An antibody Fv against a bacterial universal stress protein

The starting design is an antibody Fv whose heavy chain (HC) lies mainly across loops of a bacterial universal stress protein, while its light chain (LC) rests mainly against helices. All structures and binding effects described here are computed predictions, not measurements.

Target: MKLLVAVDLSDSTEIIVKKVEEIAKPLSAKVWIIHNAVPEPDVLEFKADPQAAREALAKKFHQEHRQIQEIAERMRTAGLDTTALLVHGPTVETILEEVEKLEVDMIVVGTHGRSAVYQLIMGSVSEGILHKSQCPVLVIPTRDAC

Starting design: VH: QVQLVQSGAEVKKPGSSVKVSCKASGGSFSLYSISWVRQAPGQGLEWMGSIDLFSGTANYAQKFQGRVTITADESTSTAYMELSSLRSEDTAVYYCARGVSYILSHWGQGTLVTVSS VL: DIQMTQSPSSVSASVGDRVTITCRASQGIDFFLNWYQQKPGKAPKLLIYAADILYSGVPSRFSGSGSGTDFTLTISSLQPEDFATYYCQQGYSRPTFGQGTKVEIK

Numbering runs sequentially along each chain rather than by an antibody scheme, and residues without an HC or LC label belong to the target. HC L31 and HC Y32 sit on the target loop at P90. HC I103, LC Y49 and LC I53 gather around target F61, while HC Y102 and LC F32 meet target R54. Each candidate is made from the template, the best design so far, and compared with it.

The first candidate combines HC S28E with LC A50S. Both original residues make backbone hydrogen bonds, the serine to target E93 and the alanine to H62. With these swaps, the binder is predicted to grip the target worse, and the template stands. No reliable pose emerges. A glutamate beside E93 may be repelled, though its effect cannot be separated from that of the new serine.

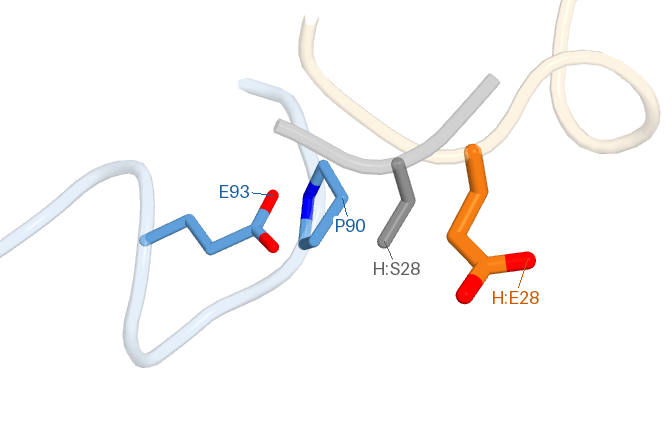
HC S28E near target P90 and E93, with the old side chain in gray, the new one in orange and target residues in blue. These views use one predicted model apiece and draw its polar contacts as dashes; the discussion ignores those that don't recur across predictions.

The next candidate carries LC F32Y and LC G91Q. The phenylalanine lies against target R54, E55 and A58, and the glycine grazes R54. The change hurts predicted binding and is dropped. The new side chains cannot be placed with confidence, but both add polar groups near R54 that may lose water without finding partners.

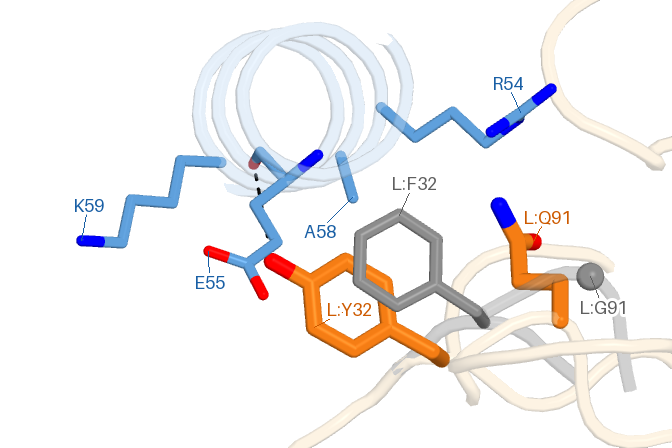
LC F32Y and LC G91Q beside target R54, E55, A58 and K59.

HC S55Y and HC Y102D replace a serine touching target K47 and a tyrosine resting on R54. Introduced together, they are a setback for modelled binding and are not kept. The pose is uncertain. Aspartate might seem a natural partner for arginine, but the ring it replaces may offer more useful packing.

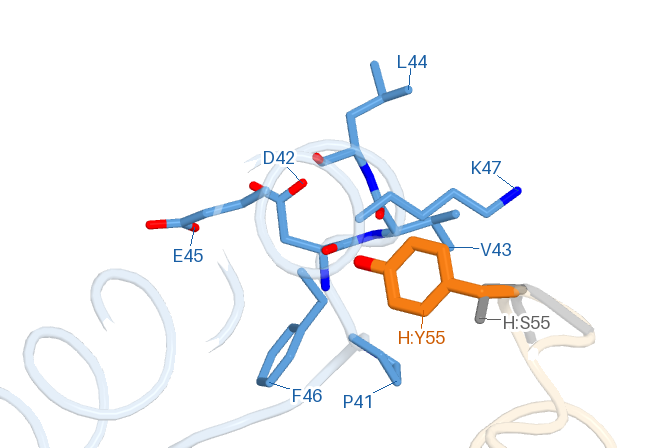
HC S55Y overlaid on the template pose, with target residues P41 through K47.

Another candidate pairs HC Y32F with HC Y102A. The first tyrosine covers target G89 and P90, and the second meets R54. Per the model, the pair probably impairs recognition, so both tyrosines stay. There is no dependable pose to inspect. Loss of the HC Y102 ring is shared with the previous candidate and is a plausible cause, although neither tests it alone.

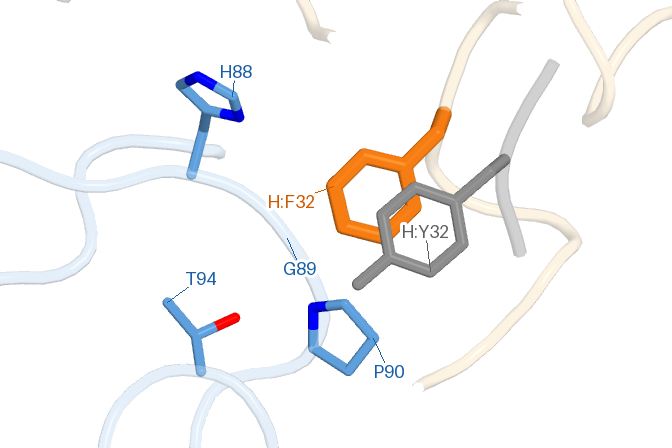
HC Y32F beside target H88, G89, P90 and T94.

HC Y32F appears again, now with HC S101W. The tyrosine sits on target G89 and P90, while the serine only brushes F46 and L57. Versus the template, this candidate is expected to bind worse, and it is set aside. Its contacts are unresolved. The missing hydroxyl could matter in both HC Y32F candidates, or tryptophan could crowd its site.

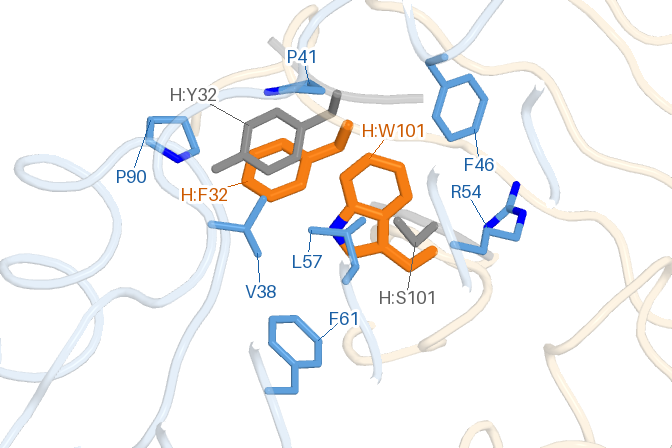
HC S101W and HC Y32F with target residues including F46, R54, L57 and P90.

HC L31W and HC S101D alter a leucine resting on target P90 and the same serine near F46 and L57. The binder bearing them is predicted to engage the target more tightly than the template does, and it becomes the new template. HC W31 spreads across V38, P39, E40, P41, G89 and P90. HC D101 forms a salt bridge with R54 and touches L57, while HC S55 loses K47. A broad indole suits proline rings and a carboxylate complements arginine, so either swap or both could supply the gain.

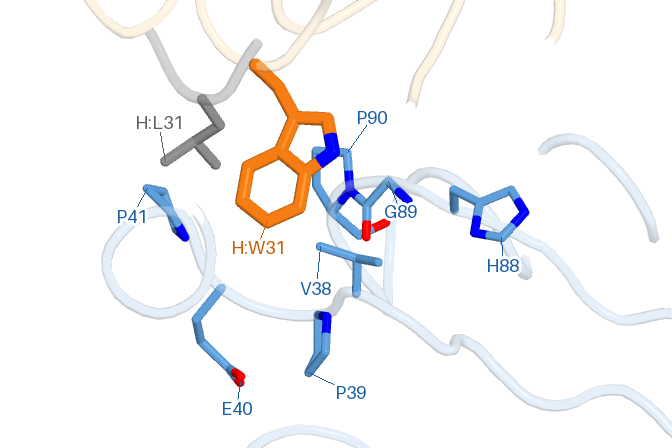
HC L31W among target V38 through P41 and H88 through P90.

The following candidate makes LC F32L and LC Y92L. In the current template, the phenylalanine touches target A58 and the tyrosine's backbone hydrogen-bonds to R54. With the two leucines, the binder grips the target better in the model, and both are carried forward. LC L32 contacts R54, E55 and A58, while LC L92 keeps the backbone bond and lies against Q51 and E55. The HC D101 salt bridge is lost. Leucines may fit this helical surface more closely than rigid rings do.

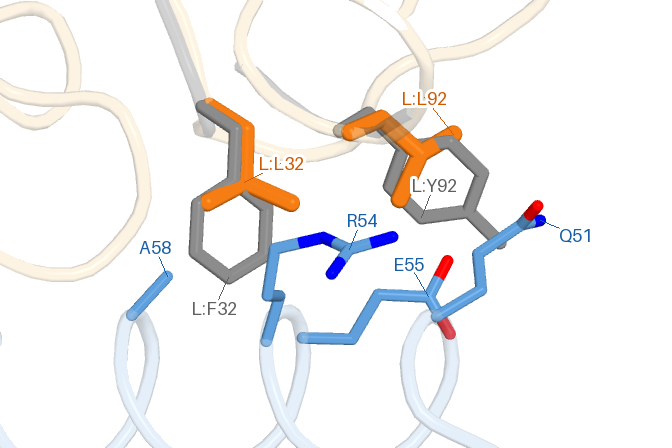
LC F32L and LC Y92L at target Q51, R54, E55 and A58, with the earlier binder overlaid on the new pose.

LC F31K and LC L32E change a ring lying on target H62 and the leucine against R54, E55 and A58. The change severely hurts computed binding and is discarded. No trustworthy pose results. Both swaps put charge where nonpolar side chains meet the helix, which probably costs packing, and the glutamate may also be repelled by E55.

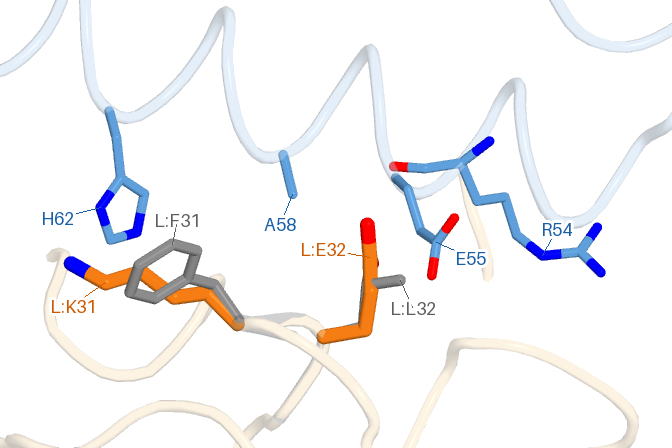
LC L32E and LC F31K overlaid on the template pose, with target R54, E55, A58 and H62.

HC R98K comes next, together with LC F31P. The arginine has only a glancing contact with target E93, and the phenylalanine rests on H62. Introduced into this binder, they are a large predicted setback, and the template holds. LC P31 still touches H62, but HC K98 has no stable contact and the pose shifts. HC S28 loses its backbone bond to E93, LC L32 leaves E55, and LC L92 leaves Q51. Proline may distort its loop, or the arginine may have supported the shape of its own.

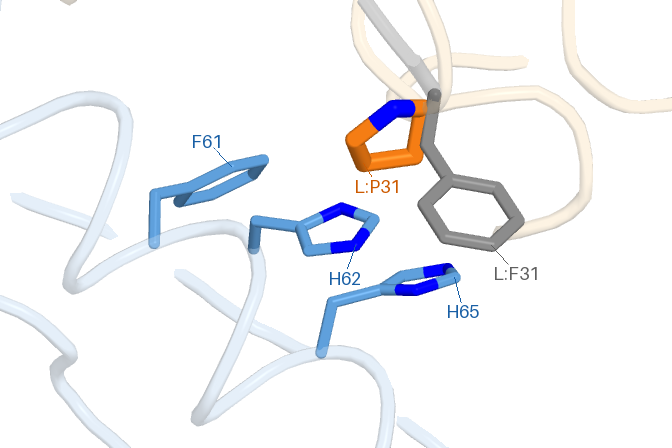
LC F31P near target F61, H62 and H65, with the earlier binder overlaid on the new pose.

HC D52F and HC I103T replace an aspartate with no persistent target contact and an isoleucine set against F61. According to the model, they probably impair recognition greatly, and neither is kept. The binding geometry is uncertain. A smaller, polar threonine could weaken the hydrophobic cluster around F61, while the added ring could disturb its own loop.

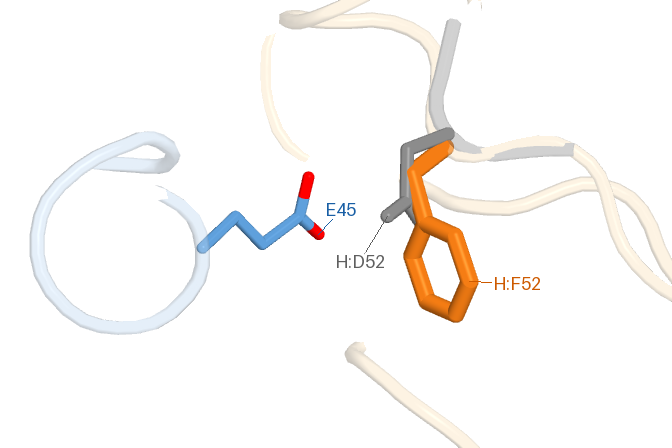
HC D52F overlaid on the template pose, with target E45.

In the candidate with HC S28D and LC D52N, the outgoing serine hydrogen-bonds to target E93 through both backbone and side chain, and the outgoing aspartate skims H62 and H65. Versus the template, predicted binding is far worse, so both swaps are dropped. No pose is secure. Aspartate would exchange a hydrogen-bond donor for a like charge beside E93, though the LC swap may contribute too.

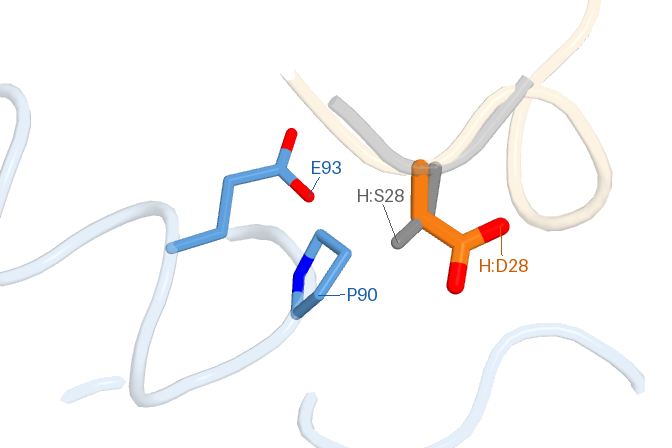
HC S28D overlaid on the template pose, with target P90 and E93.

HC F54R and LC Y55N remove two rings, the first now resting on target F46 and the second just reaching K101. The binder bearing them is expected to engage the target about as tightly as the template, which remains in place. HC R54 lies against P41, and LC N55 keeps a faint contact with K101. Neither ring appears essential.

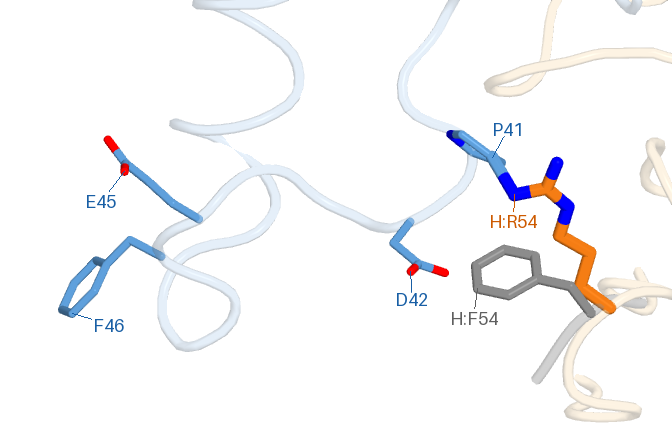
HC F54R near target P41, D42, E45 and F46.

HC F54W is paired with LC D52A, changing the ring on target F46 and the aspartate at the edge of H62 and H65. With these swaps, the modelled grip is about the same, and the template is unchanged. HC W54 meets E45, while LC A52 grazes H62. The larger ring seems merely to trade one contact for another, and the carboxylate of LC D52 looks dispensable.

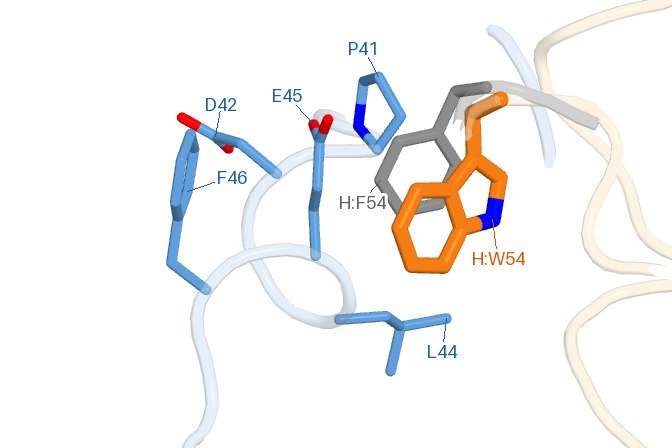
HC F54W near target P41, D42, L44, E45 and F46.

HC G26S and LC D30F affect a glycine that brushes target E93 and an aspartate close to the like charge of E55. The change hurts predicted binding badly and is not adopted. The binder takes a different pose, with LC F30 against Q119 and G123 and no lasting contact for HC S26. Removing a repulsion looks attractive, but an exposed ring may favor another patch, or losing glycine may strain the HC loop.

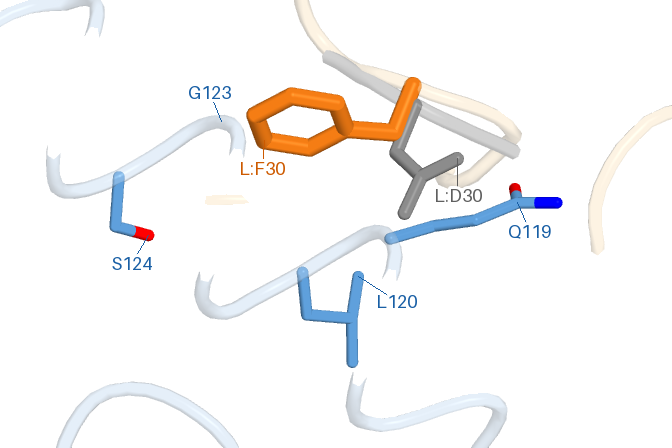
LC D30F with target Q119, L120, G123 and S124, the earlier binder overlaid on the new pose.

HC S28D returns alongside LC L92Y. The serine hydrogen-bonds to target E93, and the leucine touches Q51 and E55 while its backbone bonds to R54. Introduced here, the pair is a computed setback for binding, and the template stays. LC Y92 keeps those contacts and adds a hydrogen bond to E55, and LC A50 gains contact with F61. However, HC D28 retains only the backbone bond to E93, and LC S56 loses a hydrogen bond to K101. An acid beside E93 is again the suspect, though never tested alone.

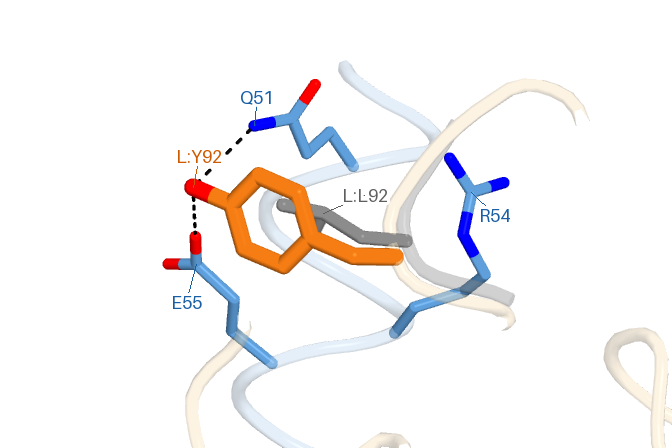
LC L92Y beside target Q51, R54 and E55.

HC S55R and LC G91I replace a serine that now lacks a regular target partner and a glycine whose backbone bonds to R54. Per the model, they probably enhance recognition, and this candidate becomes the template. HC R55 forms a salt bridge with D42, hydrogen-bonds to the L44 backbone and lies on F46, whereas LC I91 only grazes R54. HC D101 regains its bridge to R54 but leaves L57, HC S28 trades its backbone bond to E93 for contact with P90, and the HC Q1 backbone bonds to E100. Arginine's reach and charge plausibly suit this acidic loop, although the isoleucine may help indirectly.

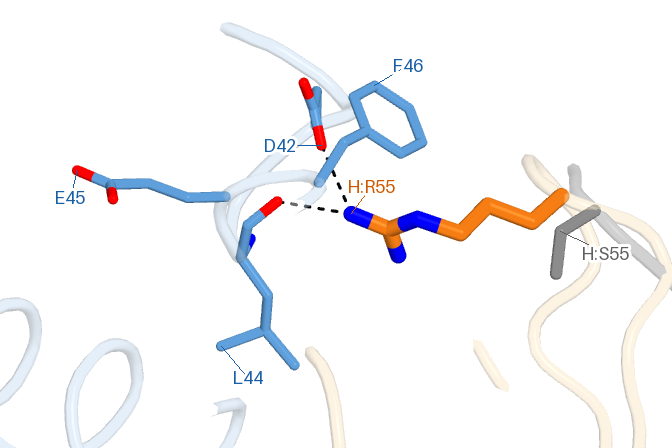
HC S55R with target D42, L44, E45 and F46.

HC F54Q and HC A58T change a ring now lying on target P41 and D42 and an alanine with no consistent contact. Versus the template, the candidate is predicted to bind about equally well, and it is not taken up. HC Q54 keeps P41, and HC T58 finds no steady partner. LC A50 gains packing against H62, while HC W31 loses E40 and LC L32 loses target A58. These small exchanges may roughly cancel.

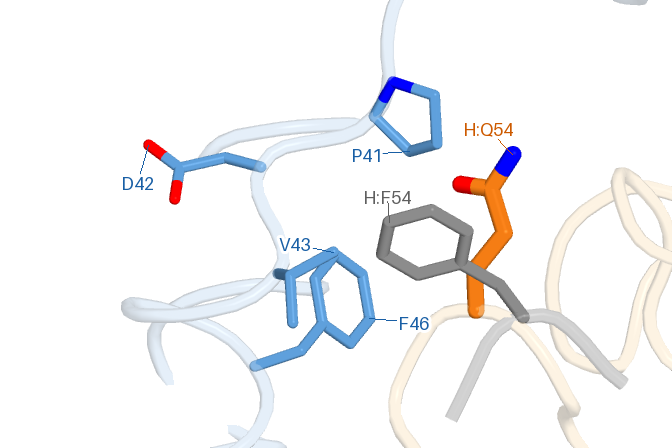
HC F54Q near target P41, D42, V43 and F46.

The best design overall carries HC L31W, HC S55R and HC S101D with LC F32L, LC G91I and LC Y92L. Its predicted binding is far better than that of the start.

Final design: VH: QVQLVQSGAEVKKPGSSVKVSCKASGGSFSWYSISWVRQAPGQGLEWMGSIDLFRGTANYAQKFQGRVTITADESTSTAYMELSSLRSEDTAVYYCARGVDYILSHWGQGTLVTVSS VL: DIQMTQSPSSVSASVGDRVTITCRASQGIDFLLNWYQQKPGKAPKLLIYAADILYSGVPSRFSGSGSGTDFTLTISSLQPEDFATYYCQQILSRPTFGQGTKVEIK

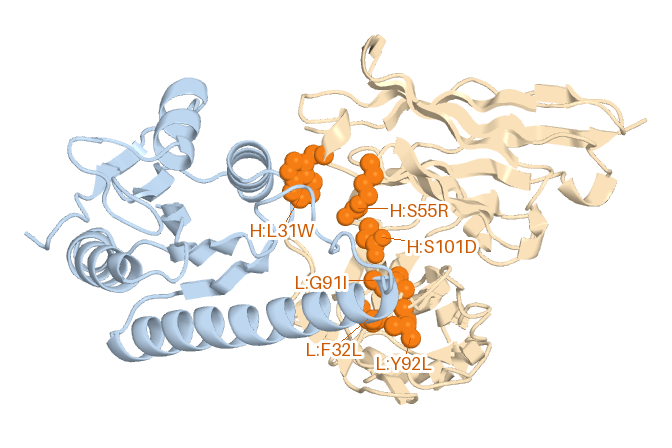
The whole final complex, with the target pale blue, the binder pale orange and side chains that differ from the start as orange spheres.

Against this target, the predictions favor a broad aromatic at HC 31 to span the P41 and P90 loops, a long cation at HC 55 for D42, and a short acid at HC 101 for R54. Along the helix from Q51 to A58, they favor leucines at LC 32 and LC 92 and accept isoleucine at LC 91. These swaps arrive in pairs, so their individual shares are inferred. The predictions also favor keeping HC I103, LC Y49 and LC I53 around F61, LC F31 on H62, the tyrosines at HC 32 and HC 102, and the small hydrogen-bonding side chains of HC S28 at E93 and LC S56 at E98 and K101. HC 54 tolerates aromatic, polar and basic side chains.

The features to avoid, judging from the candidates with poorer predicted binding, are an acid facing E93, charge or proline at LC 31, polar replacements at LC 32 or HC 103, loss of the HC 102 ring, and an aromatic at LC 30. Added charge fares best where it finds an opposite charge without displacing good nonpolar packing.